The target is a MerR family transcriptional regulator from Pseudomonadota.

Target sequence: MKIGELSKRTGVSQRMLRYYEEFGLFRTERAANGYRIYDSSLINLVTHIKSLSSAGMKLDTIKVLLPCLRGEGSELKFVGCNEVKANLKAELDAVNLQLEELSESRNKVAKYLGELLPIEFN

Starting minibinder sequence: DLVREAEDIMADFLIGNNISYEELERRLREVGMSPEELEKVRIGYSLFGDAMYRLFEEAMDSFERRVRAQ

Predicted complex (target, then binder):
Amino acid sequence: MKIGELSKRTGVSQRMLRYYEEFGLFRTERAANGYRIYDSSLINLVTHIKSLSSAGMKLDTIKVLLPCLRGEGSELKFVGCNEVKANLKAELDAVNLQLEELSESRNKVAKYLGELLPIEFN
Amino acid sequence: DLVREAEDIMADFLIGNNISYEELERRLREVGMSPEELEKVRIGYSLFGDAMYRLFEEAMDSFERRVRAQ
């Protein structure tokens, strides 16, 4: 299939698909006429990459973790070697830190909303 | 190609290199991103996941349209 169809089927933009390929997250084969062939098995792989990146994972981390990924669709699981555990822990810590910062911001906005002064007449 | 240069700058950040916002902004401004496009990048830099990617895509799409229209 062509890159446009892969993009439509996975919901990943063509620009992002090119980033994935250039960084080496997946490989494409070339047809005899020299253009890239996108195999249908790439739909699952790209969907996995999208799920991980949607969680905030950078592509270099995803590249390390992909060989340890098992399952299909939304039932993805990792084989839990020490390297995988360390990488997932670091990602979890990073996400938790951002969640704390966002929660603090939400609390500040809620405070301002609850402490509004009365509208001045005139 | 200015669009390709901007894509390479964004890719460098997205693959996981530790690039400060100031460095990212500087490089993108040098290739001609507008203040409007850079504001989307600034907001996206403070986010993560789909929200970050969406803002970066919007900035790149806007830049590409401007450059290709010239």

Every structure and binding outcome here is computed, not measured.

Q: The binder's loop residue Phe48 rests against the target's Gly56 and Gln98. What happens to binding with F48R?

A: Predicted binding increases, and this variant becomes the running best. Arg48 keeps both contacts, hydrogen-bonds to Gln98 and the Gly56 backbone, and forms a salt bridge with the target's Glu91. Its long stem probably stands in for the ring while its charged tip satisfies polar partners.

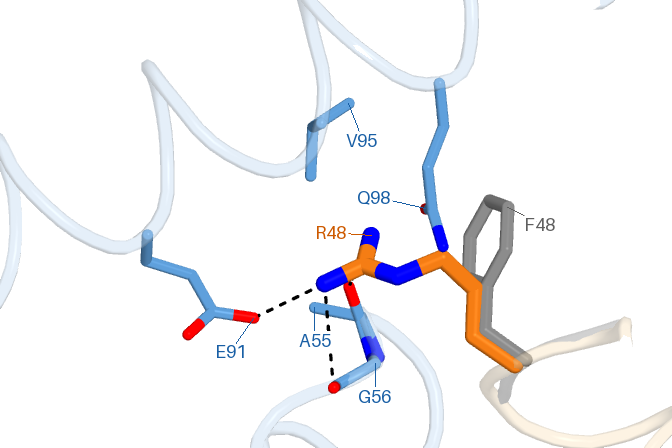
F48R beside target Gly56, Glu91 and Gln98, with the old side chain gray, the new one orange and target residues blue. In every panel, a dashed line is a polar contact in that particular model; the text counts only contacts that most of the models share.

Q: Asp50, in the binder's fourth helix, sits against target Ser54 and hydrogen-bonds to it. Is D50E expected to enhance or reduce affinity?

A: It is expected to reduce affinity sharply. No reliable bound arrangement emerges. Since the charge is unchanged, the likely problem is glutamate's extra carbon in a closely fitted spot.

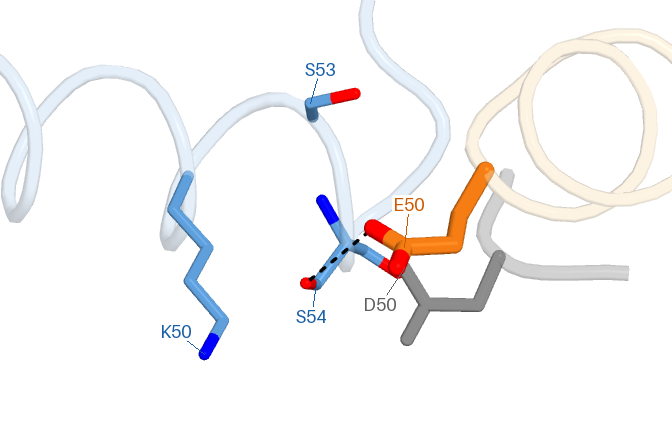
D50E near target Lys50, Ser53 and Ser54.

Q: Binder Met60 lies against target Arg15, while binder Asp50 bonds to target Ser54. How would D50E+M60I fare against the running best?

A: Likely far worse. The binder cannot be placed with confidence. D50E did this alone, so little can be learned about M60I.

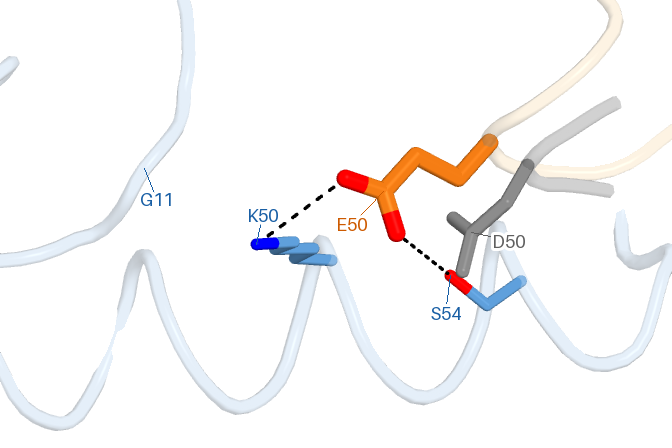
D50E, from D50E+M60I, with target Gly11, Lys50 and Ser54.

Q: The binder's Asp1 makes no lasting contact with the target. Would D1S make the complex more or less stable?

A: About equally stable, by prediction, and the swap is not kept. Ser1 finds no steady partner either, which probably explains the indifference.

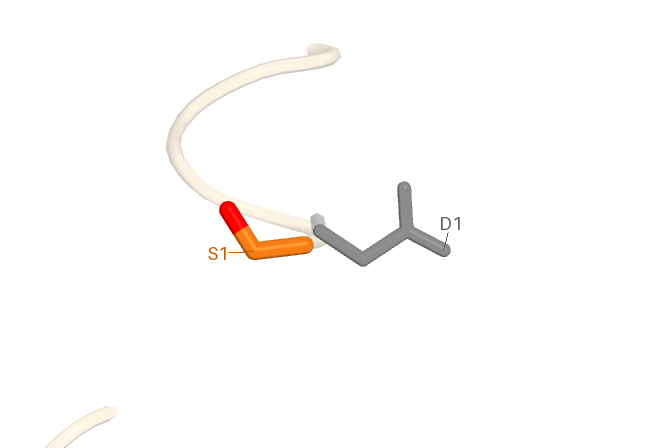
D1S, with no target residue near enough to draw.

Q: Ile15, in the binder's first helix, touches target Phe23 and shares a backbone hydrogen bond with target Asp60. What does I15L do to binding?

A: Modelled binding decreases. Leu15 touches the target's Phe23 and Leu59, but the backbone bond is gone. Isoleucine's shape may hold the main chain where that bond can form.

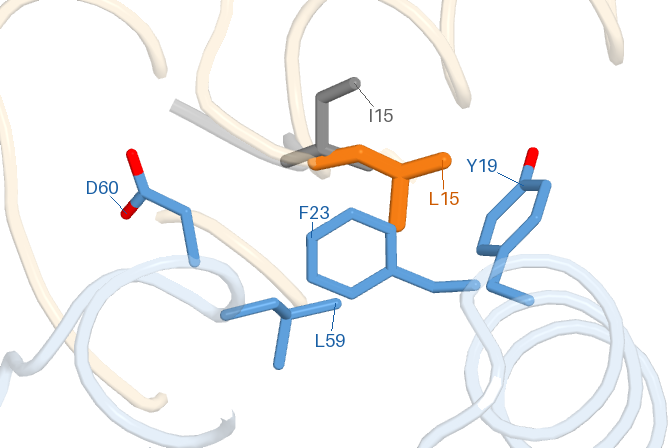
I15L among target Tyr19, Phe23, Leu59 and Asp60.

Q: Glu57, in the binder's fourth helix, hydrogen-bonds to target Ser13 and lies along target Arg15 in a salt bridge. Should E57D raise or lower affinity?

A: It is expected to do neither, so Glu57 stays. Asp57 retains both polar links but loses the packing against Arg15, while binder Leu14 gains contact with target Met16. Either acid seems able to do the job here.

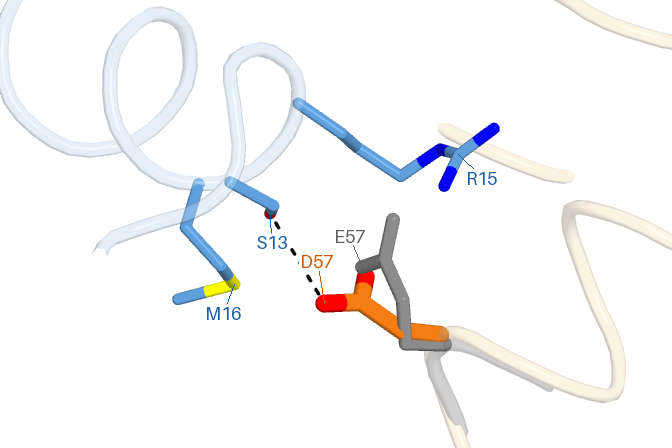
E57D beside target Ser13, Arg15 and Met16.

Q: Binder Ile15 meets target Phe23 and Asp60, and Met52, in the binder's fourth helix, only grazes target Lys58. How would I15T+M52L compare with the running best?

A: Likely worse. Thr15 still touches Phe23 but lacks the backbone bond to Asp60, and Leu52 has no lasting contact. That bond also vanished with I15L, making it a plausible cause, though these two swaps are not tested separately.

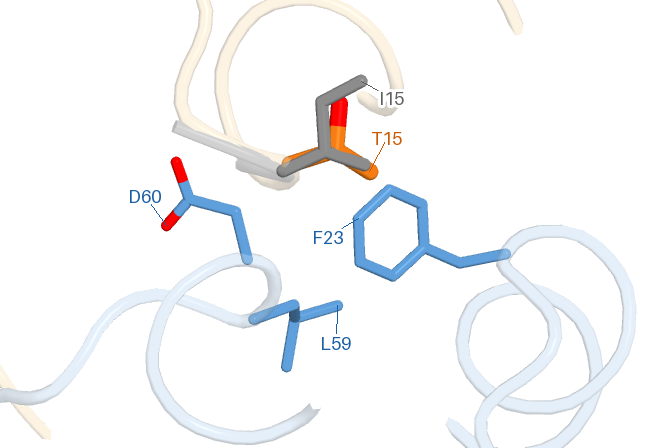
I15T, from I15T+M52L, near target Phe23, Leu59 and Asp60.

Q: Binder Arg48 engages the target's Gly56, Glu91 and Gln98. With R48N, would the complex be more or less stable?

A: Less stable, as modelled. Asn48 touches Gly56 and hydrogen-bonds to Gln98, but loses the salt bridge, the bond to the Gly56 backbone and the packing against Gln98. Polarity without length or charge appears insufficient.

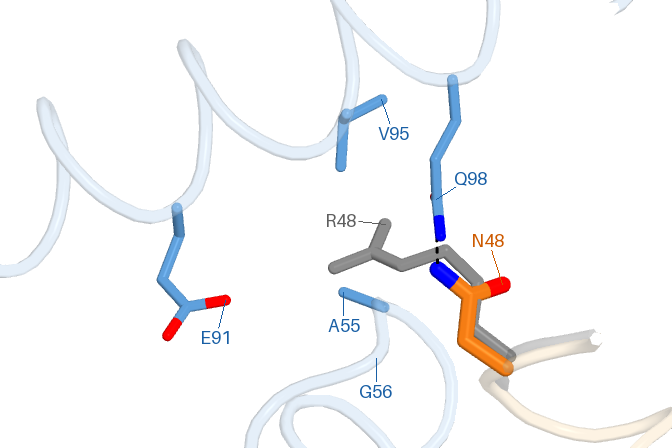
R48N facing target Gly56, Glu91 and Gln98.

Q: The binder's Asp50 and Met60 contact target Ser54 and Arg15, respectively. What happens to binding with D50E+M60V?

A: Predicted binding falls steeply, leaving no dependable structure to inspect. Every variant carrying Glu50 behaves this way, whether position 60 holds methionine, isoleucine or valine, which points to D50E.

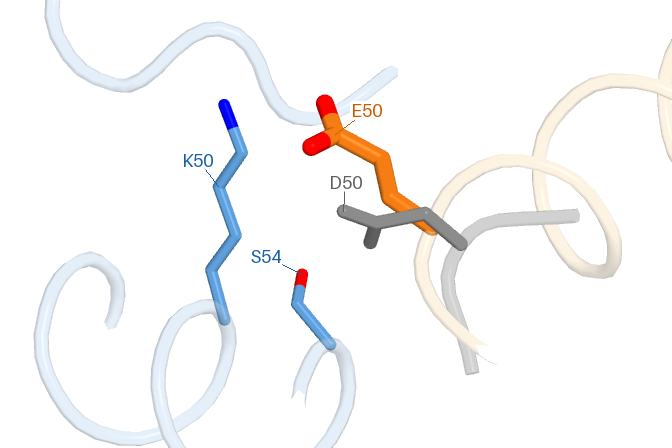
D50E, from D50E+M60V, with target Lys50 and Ser54.

Q: Binder Asp1 has no steady partner, whereas binder Glu57 holds target Ser13 and Arg15. Is D1S+E57D expected to enhance or reduce affinity?

A: Neither is expected, and the running best still carries only F48R. Ser1 stays unengaged, and Asp57 preserves the hydrogen bond and salt bridge. Binder Tyr53 gains a hydrogen bond to the backbone of target Met57, and binder Asp8 is no longer close to the like-charged target Glu22. Both changes look helpful, yet bring no clear benefit.

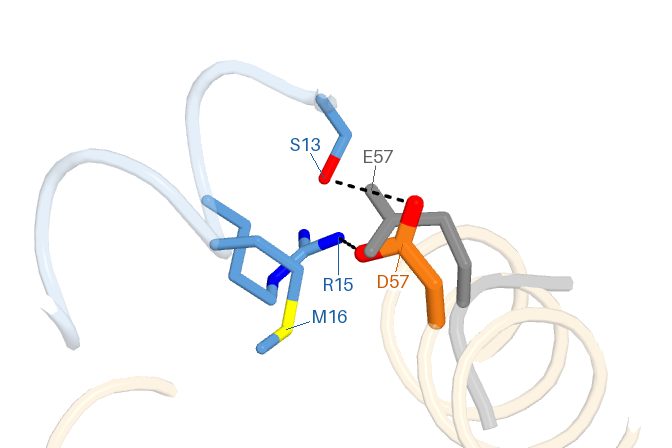
E57D, from D1S+E57D, near target Ser13, Arg15 and Met16.

Q: Binder Arg48 hydrogen-bonds to target Gly56 and Gln98 and pairs with target Glu91. How would a binder carrying R48A fare?

A: Likely worse than the running best. Ala48 merely brushes Gly56 and Gln98, with no polar links left. Together with R48N, this suggests that the site rewards reach and positive charge.

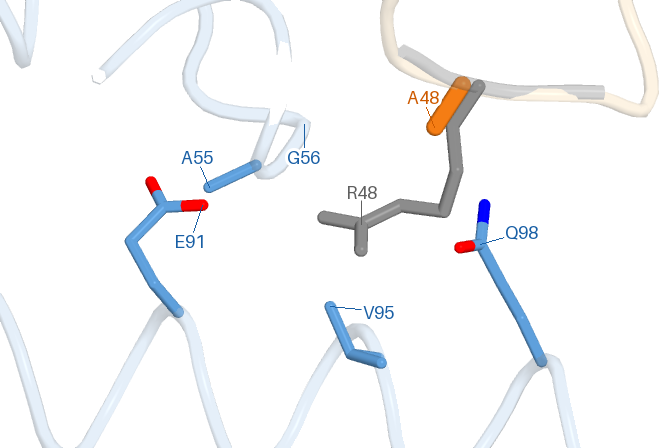
R48A with target Gly56, Glu91 and Gln98.

Q: Leu14, in the binder's first helix, leans on target Tyr19. Would L14R leave the complex more or less stable?

A: Much less stable, by prediction. The binder's placement becomes too uncertain to read contacts from. A reasonable inference is that a long, charged side chain is costly to bury on this largely nonpolar patch.

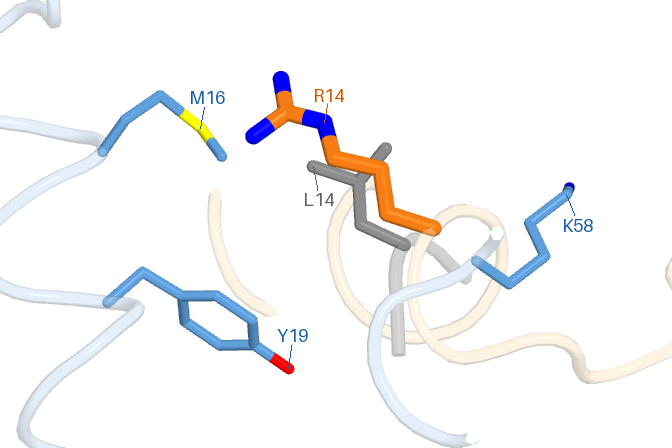
L14R near target Met16, Tyr19 and Lys58.

Q: Ala11, on the same binder helix, also touches target Tyr19. How does binding respond to A11L?

A: Computed binding increases, and A11L joins F48R in the running best. Leu11 still meets Tyr19, and binder Ile15 gains contact with target Leu59. The larger hydrophobic side chain probably covers the aromatic ring more fully.

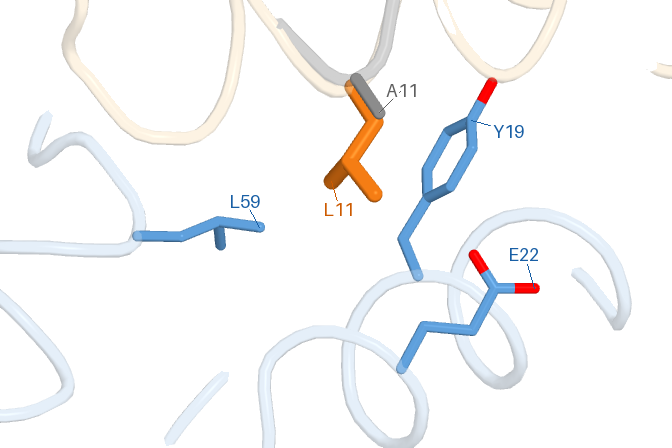
A11L beside target Tyr19, Glu22 and Leu59.

Q: The binder's loop residue Gly49 lightly skims target Ser53, Ser54 and Gly56. Should G49Q strengthen or weaken affinity?

A: It is expected to weaken affinity greatly, and no convincing complex emerges. There may be no room for a side chain here, or the loop may need backbone angles that glycine adopts most easily.

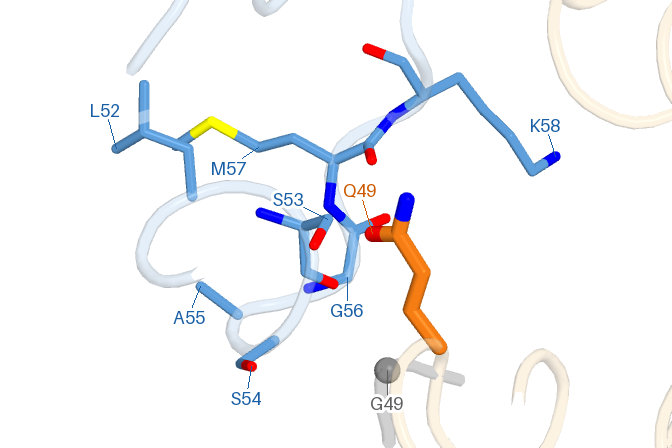
G49Q laid onto the earlier design's pose, with target Ser53, Ser54, Gly56 and their neighbours.

Q: Binder Leu11 sits against target Tyr19. Were the binder to carry L11K, how would it compare with the running best?

A: Likely worse. Lys11 keeps the Tyr19 contact and even adds a salt bridge to target Glu22. That pairing apparently does not repay the loss of leucine's branched, nonpolar surface.

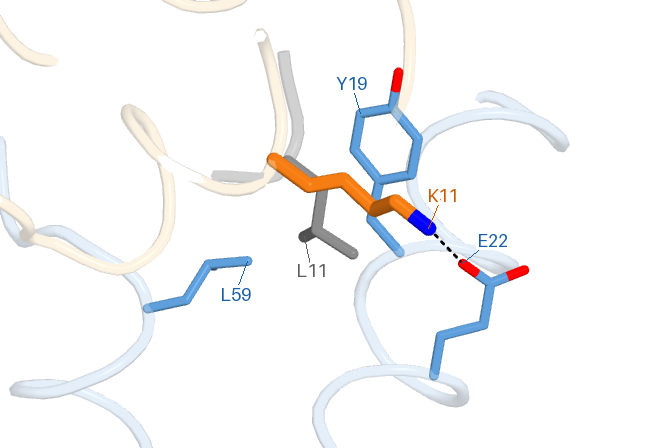
L11K near target Tyr19, Glu22 and Leu59.

Q: Binder Asp50 donates its side chain to a hydrogen-bonded contact with target Ser54. If D50Y went in, would the complex gain or lose stability?

A: It is predicted to lose a great deal, with no trustworthy bound arrangement. Both larger residues tried here, glutamate and tyrosine, fare badly, which suggests a tight limit on size.

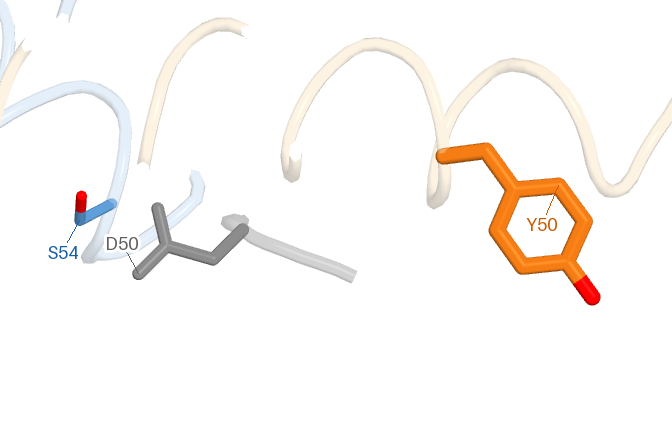
D50Y laid onto the earlier design's pose, beside target Ser54.

Q: Gly16, in a binder loop, makes only glancing contact with target Lys58 and Asp60. What happens to binding with G16Y?

A: Predicted binding decreases. Binder Tyr16 and Phe13 form backbone hydrogen bonds to Lys58, although Phe13 stops packing against it. Binder Leu14 and Ile15 gain packing against target Leu59 and Asp60, respectively. These contacts do not readily explain the decline; loop strain from replacing glycine is one possibility.

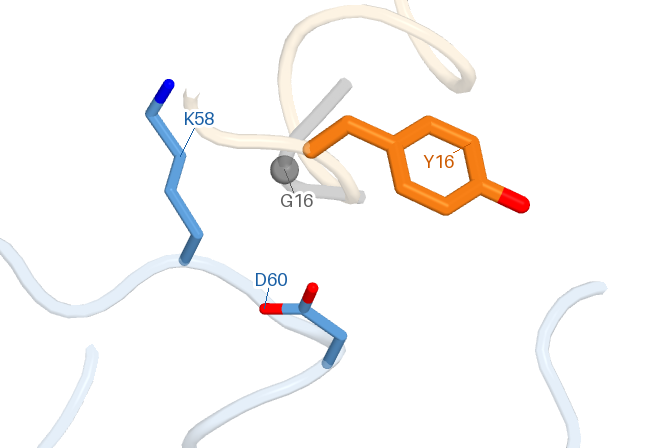
G16Y with target Lys58 and Asp60.

Q: Phe13, in the binder's first helix, rests on target Lys58, and Tyr53, in its fourth, rests on target Met16 and Ser53. Is F13Q+Y53L expected to enhance or reduce affinity?

A: It is expected to enhance affinity, and both swaps enter the running best. Gln13 makes a backbone hydrogen bond to Lys58, while Leu53 only grazes the old partners. Binder Leu14 gains contact with target Leu59, and binder Arg48 with target Val95. Removing two bulky rings may let their neighbours settle closer, but neither swap can be credited alone.

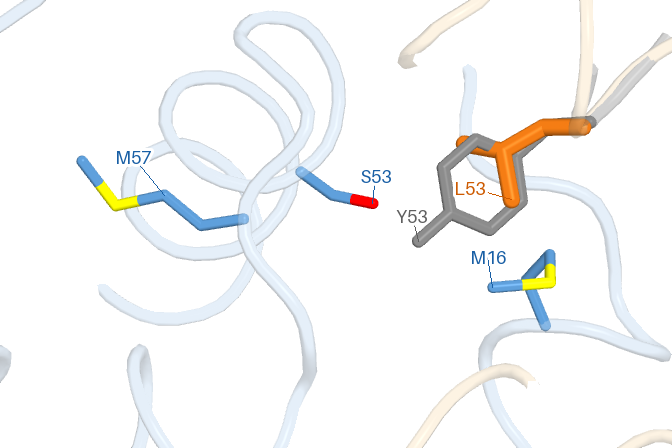
Y53L, from F13Q+Y53L, near target Met16, Ser53 and Met57.

The best design overall carries A11L+F13Q+F48R+Y53L. It is predicted to bind far better than the starting binder, and its interface is modelled with confidence.

Final sequence: DLVREAEDIMLDQLIGNNISYEELERRLREVGMSPEELEKVRIGYSLRGDAMLRLFEEAMDSFERRVRAQ

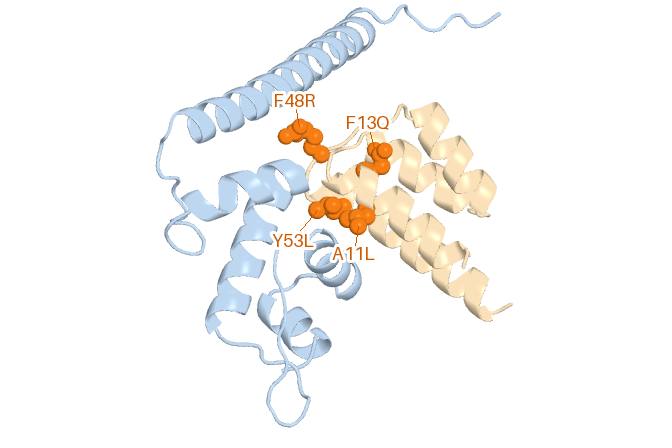
The whole final complex, with the target pale blue, the binder pale orange and the side chains changed from the start as orange spheres.

The predictions favor a hydrophobic face on the binder's first helix: Leu11 against target Tyr19, Leu14 against target Met16, Tyr19 and Leu59, and Ile15 against target Phe23. Backbone hydrogen bonds from binder positions 13 to 15 fasten this face to the target's Lys58, Leu59 and Asp60. Glutamine at binder position 13 and leucine at 53 are favored as a pair over the original rings.

Around that face, they favor well-matched polar residues. Binder position 48 does best with arginine, which spans target Gly56, Glu91, Val95 and Gln98, and position 50 with a short aspartate for target Ser54. Either acid at binder position 57 serves target Ser13. In the final model, binder Glu7, Asp61 and Glu64 pair with target Arg15, binder Met60 lies against it, and binder Arg4 pairs with target Glu22, though none of these is tested alone.

The predictions argue most strongly against enlarging the binder's Gly49 or Asp50, or putting arginine in place of Leu14. They also disfavor lysine at binder position 11, leucine or threonine at 15, tyrosine at 16 and short side chains at 48, even where such a swap adds a new contact.